# Exploring a minibinder's interface with a sulfotransferase domain

The starting design was an 81-residue minibinder, modeled against a sulfotransferase domain-containing protein from Hyphomicrobiales. All structures and binding effects described here were computed, so read them as predictions rather than measurements.

Target sequence: MTMKLLQWLKPEAEGNSSNLGLCISYPKSGRTWLRVMLDQLVVCLDYTHGGSAFHRKDFRSADAFLGKRPLIFLYRNPIDTTISGYFHVTKREAWRGLFQGDLSSYVRDPHFGIERTLRFNAMWLAAISERDDVLITRYETLHSDALSELRRIAKWLKVEPDEEEITKAINAGRFETMRAKESSGQSDERYGHRLRTADSTDSDSFKVRRGVVGGYKDYLAEKEILYCKDMMESYGLSA

Starting binder sequence: GEIELLRIRNDEDIVDLLLDVLGHRVRAVFDREIGIGAIRVRDRSGEVTANISVPVDDLAEFILVYDARLDRIARELARAR

The predicted pose of the binder on its target:
């Protein structure tokens, strides 16, 4: 068997012989952004969605992942996470038929919508609430105070980067740097061709996907926002 | 050669490859967020001649499953010439 795909597909974070722990996040919670910054600090983790990828109906139990090694739980405002999922599922050509409906119906959908996001996050937050071997990091905190949050994460994992190293990592993660790289196809040129995102000319796709905090307010009507906030409250979570 | 990589995207969201296999367009996609892989083959007129879709849990499974399918497609196209 010829492994052609392996020859063309680069393993992510494969320059580091040490994996310091595991990062768990619901899809569209900022995993790539966090990985880019931590890889620059040589804080190499394994990343998984803990069985919450959209092809699955039910999640794996948090117990399947706990108690084995340091664990980072990456949490993002569930409304922003859900909206990012809508654009992912409906705007990419490969999956255009996966969900049929508008944003309002998506948010309310029992499988794709905010309730599934909340069930996952509520399960995890409850399972880790009394544990010392889990660090919770918020997408929003990384956005507003990346230097302090990355230092906190690194220190917790026994890595002590200096401020210049952290600043370099933040610059590598900046939305404009990642957006320019993705739009130009520069990361793909070593494979012989440029690849643009399916929606490289669609700023809504970039804005929601790439880190606008509170971006849901640009897309949801007041009644959908109220629905989402009421649903979050019923799960004991806040935006 | 017989199989030429035309386009590649490989990030945390998606793996998306466009190939030329003996003049046919073959697109292989793995969506990491939804856990589904797919291969679609188009002939030279643009007509879809094969469409295969399988749940896969990670990149390693995607590579294993879809390398075997790609090899089979290439052999079938070579025999049809």
């Amino acid at each position: 068997m010829t492994m052609k795909l392996l020859q063309w597909l680069k393993p992510e974070a494969e320059g580091n012989s040490s994996n310091l722990g595991l990062c768990i996040s619901y899809p569209k919670s900022g995993r790539t952004w966090l990985r880019v910054m931590l890889d620059q600090l040589v804080v190499c983790l394994d990343y998984t969605h803990g069985g919450s990828a959209f092809h699955r109906k039910d999640f794996r139990s948090a117990d399947a992942f706990l108690g084995k090694r340091p664990l980072i739980f990456l949490y993002r405002n569930p409304i922003d996470t859900t909206i990012s999922g809508y654009f992912h599922v409906t705007k990419r050509e490969a999956w255009r038929g996966l969900f049929q409906g508008d944003l309002s119906s998506y948010v309310r959908d029992p499988h794709f919508g905010i309730e599934r996001t909340l069930r996952f996050n509520a399960m995890w937050l409850a399972a880790i609430s009394e544990r010392d071997d889990v660090l919770i990091t918020r997408y929003e905190t990384l956005h507003s105070d990346a230097l302090s949050e990355l230092r906190r994460i690194a220190k917790w994992l026994k890595v002590e980067p200096d401020e210049e190293e952290i600043t370099k990592a933040i610059n590598a993660g900046r939305f404009e740097t990642m957006r320019a790289k993705e739009s130009s196809g520069q990361s793909d040129e070593r494979y012989g061709h440029r690849l643009r995102t399916a929606d490289s000319t669609d700023s809504d796709s970039f804005k929601v996907r790439r880190g606008v905090v509170g971006g849901y307010k640009d897309y949801l009507a007041e009644k959908e926002i109220l629905y989402c906030k009421d649903m979050m409250e019923s799960y004991g979570l806040s935006a | 050669g017989e199989i030429e990589l035309l386009r590649i995207r490989n990030d945390e969201d998606i793996v998306d490859l466009l190939l030329d296999v003996l003049g046919h367009r073959v697109r292989a996609v793995f969506d990491r967020e939804i856990g589904i892989g797919a291969i679609r083959v188009r002939d030279r007129s643009g007509e879809v001649t094969a469409n295969i879709s399988v749940p896969v849990d990670d990149l390693a499974e995607f590579i294993l499953v879809y390398d075997a399918r790609l090899d089979r497609i290439a052999r079938e196209l070579a025999r049809a010439r």

The binder rested on two main patches. Its Leu5, Val15, Leu17, Leu19, Phe62 and Ile63 gathered around Leu5, Leu6, Trp8 and Leu9 of the target's N-terminal helix. Its segment from Asp31 to Ile36 reached target Phe54, His55, His88 and Trp95, with binder Asp57 forming a salt bridge to target Arg56 nearby.

Each trial mutated the incumbent, the best binder so far. Mutations were carried forward only if the variant ranked higher.

## 1. Positions 16 and 66

With phenylalanine in place of Asp16 and methionine in place of Tyr66, the design ranked far higher and became the incumbent. Strand position 16 had no steady target contact before or after, and helix position 66 still only grazed target Leu5. The pose shifted, with binder Glu12 trading its salt bridge to target Arg31 for one to Lys181. The mutated residues' contacts did not explain the gain, and neither could be credited alone.

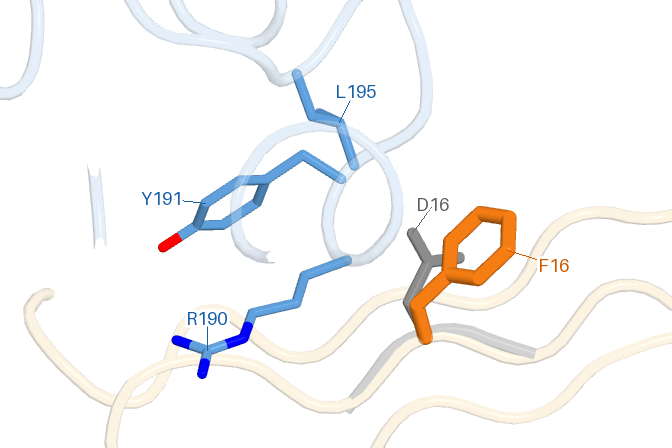
Phenylalanine (orange) in place of Asp16 (gray), with target Arg190, Tyr191 and Leu195 (blue) and the old binder overlaid on the new pose. In every panel, a dashed line is a polar contact in that particular model; the text goes by what most predictions agree on, which may be fewer bonds.

## 2. Positions 10 and 59

Glutamine in place of Asn10 and isoleucine in place of Leu59 made predicted binding much weaker. Helix position 59 still packed against target Glu12, but strand position 10 lost its hydrogen bond to that residue, and the binder moved. Glutamine's extra carbon may have carried the amide out of position.

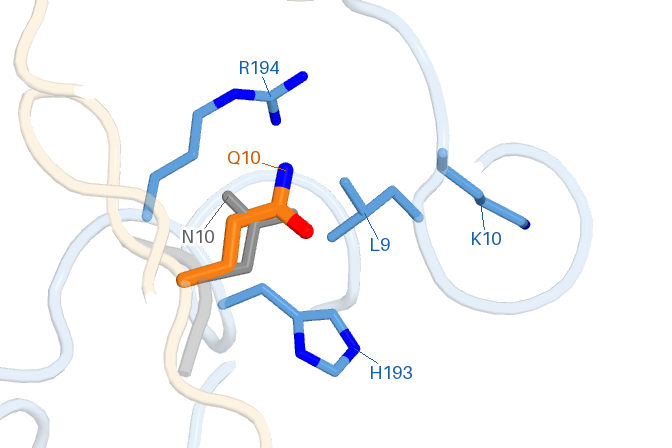
Glutamine in place of Asn10, with target Leu9, Lys10, His193 and Arg194 and the old binder overlaid on the new pose.

## 3. Positions 54 and 64

Leucine in place of Val54 and glutamate in place of Leu64 were together predicted to be beneficial, and both joined the incumbent. Neither position held a steady target contact before or after. Elsewhere, binder Phe62 gained packing against target Leu5, and binder Asp67 against target Lys4. The pair may have helped indirectly by settling the binder's helix.

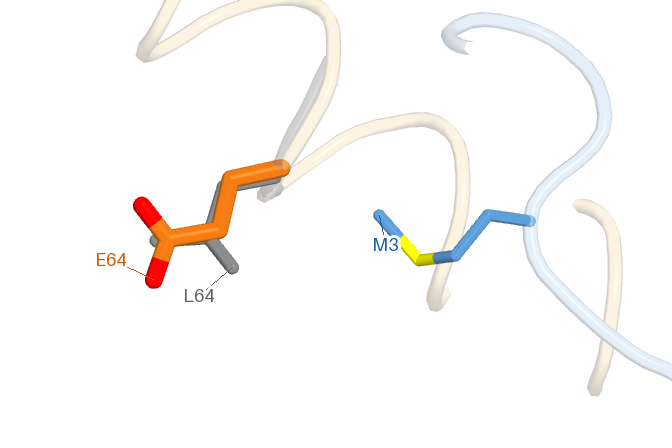
Glutamate in place of Leu64, shown with target Met3.

## 4. Positions 19 and 31

A variant with isoleucine in place of Leu19 and asparagine in place of Asp31 ranked far lower. It could not be placed reliably on the target. In the incumbent's strands, Leu19 lay against target Trp8, and Asp31 hydrogen-bonded to target His88 and Trp95. Both swaps preserved size, suggesting that branching, charge or both mattered.

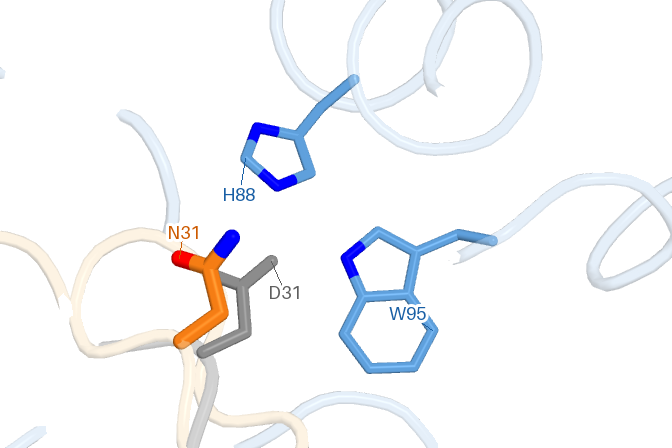
Asparagine in place of Asp31, overlaid on the earlier pose with target His88 and Trp95.

## 5. Positions 10 and 58

Glutamine in place of Asn10, now with asparagine in place of Asp58, was predicted to be strongly deleterious. In a shifted pose, position 10 lost its hydrogen bond to target Glu12, and loop position 58 lost its bond to target Thr48. The repeat cast suspicion on glutamine without isolating it.

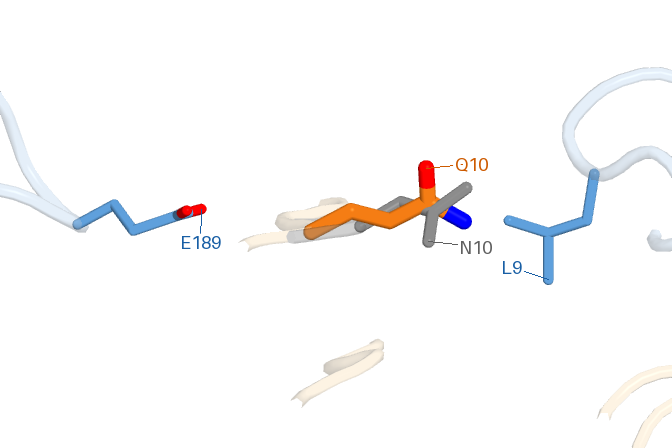
Glutamine in place of Asn10, with target Leu9 and Glu189 and the old binder overlaid on the new pose.

## 6. Positions 5 and 11

Predicted binding was much weaker with tyrosine in place of binder Leu5 and valine in place of Asp11. No dependable pose emerged. The leucine had packed against target Trp8, while the aspartate had only brushed target Arg35 and Tyr191. Tyrosine may have crowded the tryptophan, or valine may have suited the loop poorly.

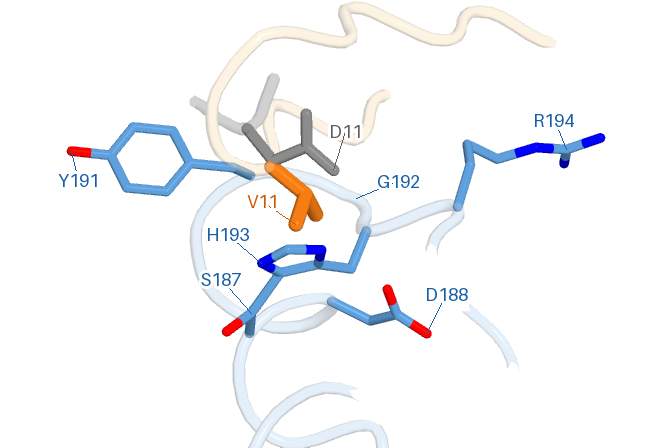
Valine in place of Asp11, overlaid on the earlier pose with target Ser187, Asp188, Tyr191 and Arg194.

## 7. Positions 57 and 61

With histidine in place of Asp57 and glutamine in place of Glu61, the binder was predicted to bind far more weakly. Its placement became uncertain. Both acids had formed salt bridges to target Arg56, and Asp57 had also hydrogen-bonded to the backbone of target Gly51, Ser52 and Ala53. A compact carboxylate suits such a loop, and the largely neutral replacements probably could not sustain this network.

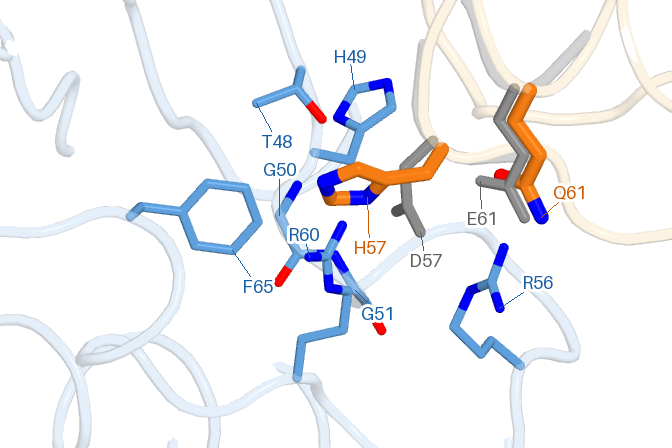
Histidine in place of Asp57 and glutamine in place of Glu61, overlaid on the earlier pose with target Thr48, His49, Gly51 and Arg56.

## 8. Positions 31 and 58

Leucine in place of Asp31 and valine in place of Asp58 ranked far lower, leaving no trustworthy pose. The aspartates had hydrogen-bonded to the target, the first to His88 and Trp95 and the second to Thr48. Hydrocarbon side chains cannot make those bonds, a plausible reason for the drop.

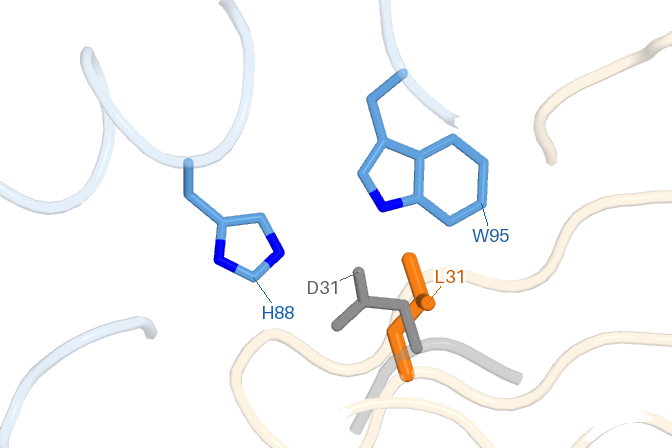
Leucine in place of Asp31, overlaid on the earlier pose with target His88 and Trp95.

## 9. Positions 9 and 11

Glutamate in place of Arg9 and tyrosine in place of Asp11 gave much weaker predicted binding. Arg9 had sat near the like charge of target Arg196, whereas glutamate formed a salt bridge to target Arg190. However, the tyrosine only skimmed the target, and the shifted binder lost Leu17's packing against target Trp8. Such losses may have outweighed the better charge match.

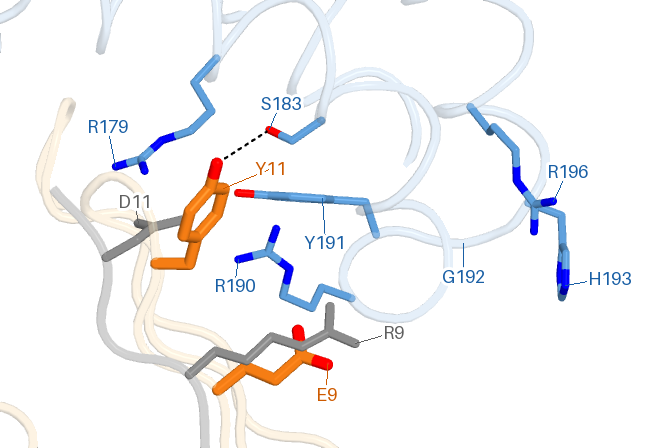
Glutamate in place of Arg9 and tyrosine in place of Asp11, with target Arg179, Ser183, Arg190 and Arg196.

## 10. Positions 17 and 59

Pairing glutamate in place of Leu17 with histidine in place of Leu59 was predicted to be highly deleterious. The pose was unresolved. These leucines had rested against target Trp8 and Glu12, respectively. Burying a charge beside the tryptophan would probably be costly, though the histidine may also have contributed.

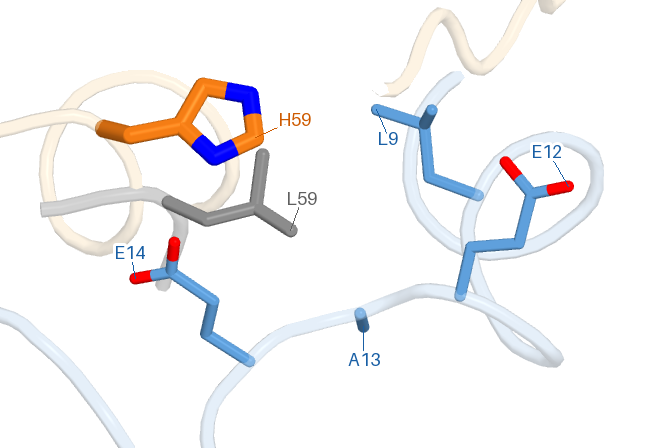
Histidine in place of Leu59, overlaid on the earlier pose with target Leu9, Glu12, Ala13 and Glu14.

## 11. Positions 9 and 70

With tyrosine in place of Arg9 and methionine in place of Leu70, the design ranked far lower. Tyrosine packed against target Arg190 and Tyr191 and hydrogen-bonded to the latter, but helix position 70 lost touch with target Leu5. As the pose changed, binder Leu17 and Leu19 also left target Trp8. The new contacts apparently did not compensate.

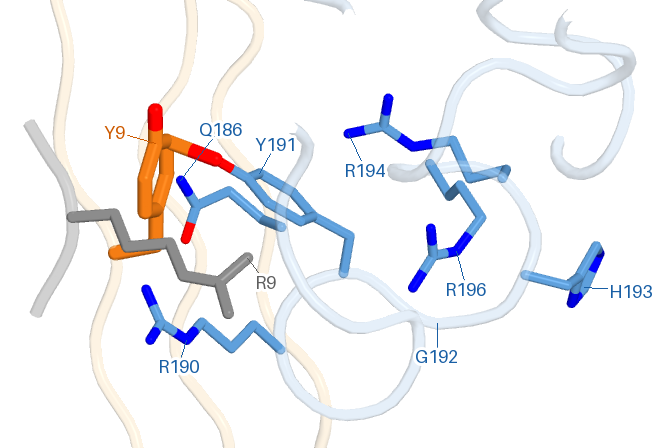
Tyrosine in place of Arg9, with target Arg190, Tyr191 and Arg196.

## 12. Positions 63 and 75

Tyrosine in place of Ile63 and alanine in place of Arg75 made predicted binding far weaker. Position 75 had no steady target contact in either form. Position 63, on the same helix, kept target Leu5 and Leu9 but lost Leu6, while binder Val15, Leu17 and Leu19 lost their packing. The larger ring may have pushed the binder into its altered pose.

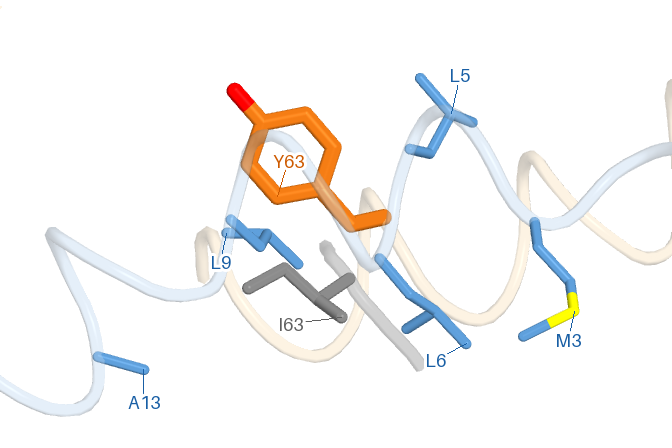
Tyrosine in place of Ile63, with target Leu5, Leu6 and Leu9.

## 13. Positions 35 and 75

A binder with isoleucine in place of Gly35 and leucine in place of Arg75 was predicted to bind much more weakly. It found no reliable placement. Arg75 had lacked a steady target partner, while Gly35 had lightly touched target His49, Ala53 and Phe54. A branched side chain there may have lacked room or strained the binder's backbone.

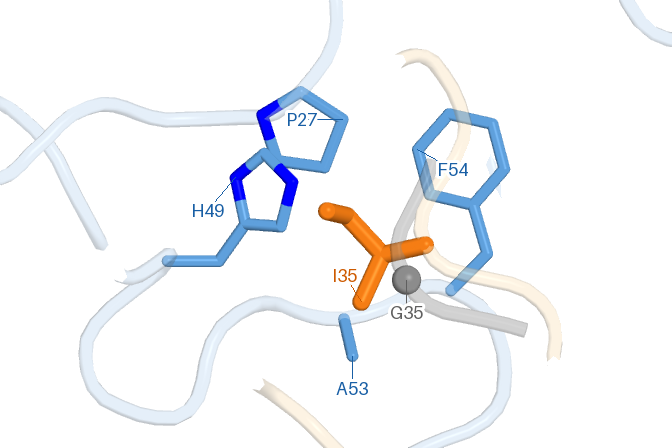
Isoleucine in place of Gly35, overlaid on the earlier pose with target Pro27, His49, Ala53 and Phe54.

## 14. Positions 15 and 17

Threonine in place of Val15 and glutamate in place of Leu17 ranked far lower, with the pose left in doubt. The original strand residues had covered target Leu9 and Trp8, respectively. As in trial 10, adding polarity probably spoiled a hydrophobic surface.

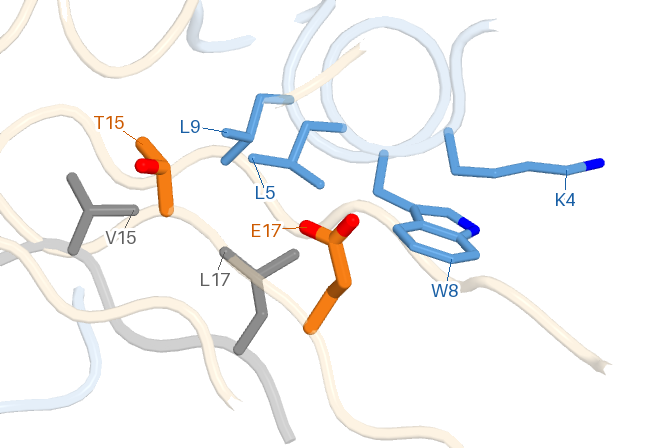
Threonine in place of Val15 and glutamate in place of Leu17, overlaid on the earlier pose with target Lys4, Leu5, Trp8 and Leu9.

## 15. Positions 9 and 56

Asparagine in place of Arg9 and leucine in place of Val56 were jointly predicted to be strongly deleterious. No convincing pose resulted. Arg9 had been near target Arg196, and loop residue Val56 had only grazed target Ala53 and Arg56, so the contacts offered little explanation.

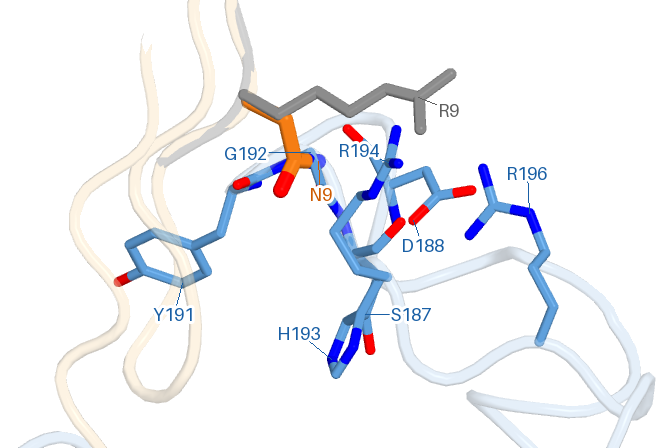
Asparagine in place of Arg9, overlaid on the earlier pose with target Tyr191, Arg194 and Arg196.

## 16. Positions 61 and 63

With arginine in place of Glu61 and methionine in place of Ile63, predicted binding was much weaker and placement uncertain. Glu61 had paired with target Arg56, which arginine would be expected to repel. Flexible methionine may also have fitted target Leu5, Leu6 and Leu9 less well than isoleucine had.

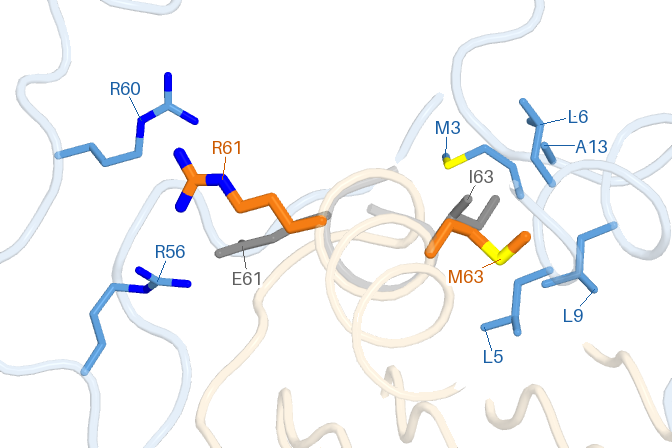
Arginine in place of Glu61 and methionine in place of Ile63, overlaid on the earlier pose with target Leu5, Leu6, Leu9 and Arg56.

## The best design and what the predictions favored

The best design came from trial 3 and ranked far higher than the start, with a confidently modeled interface. It carried phenylalanine in place of Asp16, leucine in place of Val54, glutamate in place of Leu64 and methionine in place of Tyr66.

Final binder sequence: GEIELLRIRNDEDIVFLLLDVLGHRVRAVFDREIGIGAIRVRDRSGEVTANISLPVDDLAEFIEVMDARLDRIARELARAR

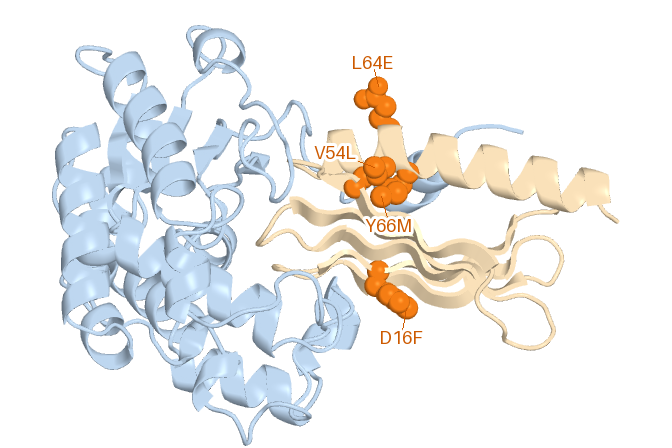
The final complex, with the target pale blue, the binder pale orange and side chains that differ from the start as orange spheres.

The gains came from positions with little direct target contact. Because mutations always came in pairs, preferences at single positions remained inferences.

Against the target's N-terminal helix, the predictions favored aliphatic binder side chains: Leu5, Leu17 and Leu19 around target Trp8, Val15 on target Leu9, and Ile63 and Leu70 on target Leu5. Polar sites favored short hydrogen-bonding groups, with binder Asn10 at target Glu12, binder Asp31 at target His88 and Trp95, and binder Asp57 and Asp58 along target Thr48 to Ala53. Binder Asp57 and Glu61 supplied negative charge for target Arg56. Binder Glu33 and Ile34 also engaged the target extensively but went untested.

The predictions argued against adding polarity or large rings to that hydrophobic patch, removing the interface acids, or enlarging binder Gly35. They also disfavored variants that gained contacts around target Arg190 while loosening the packing around target Trp8.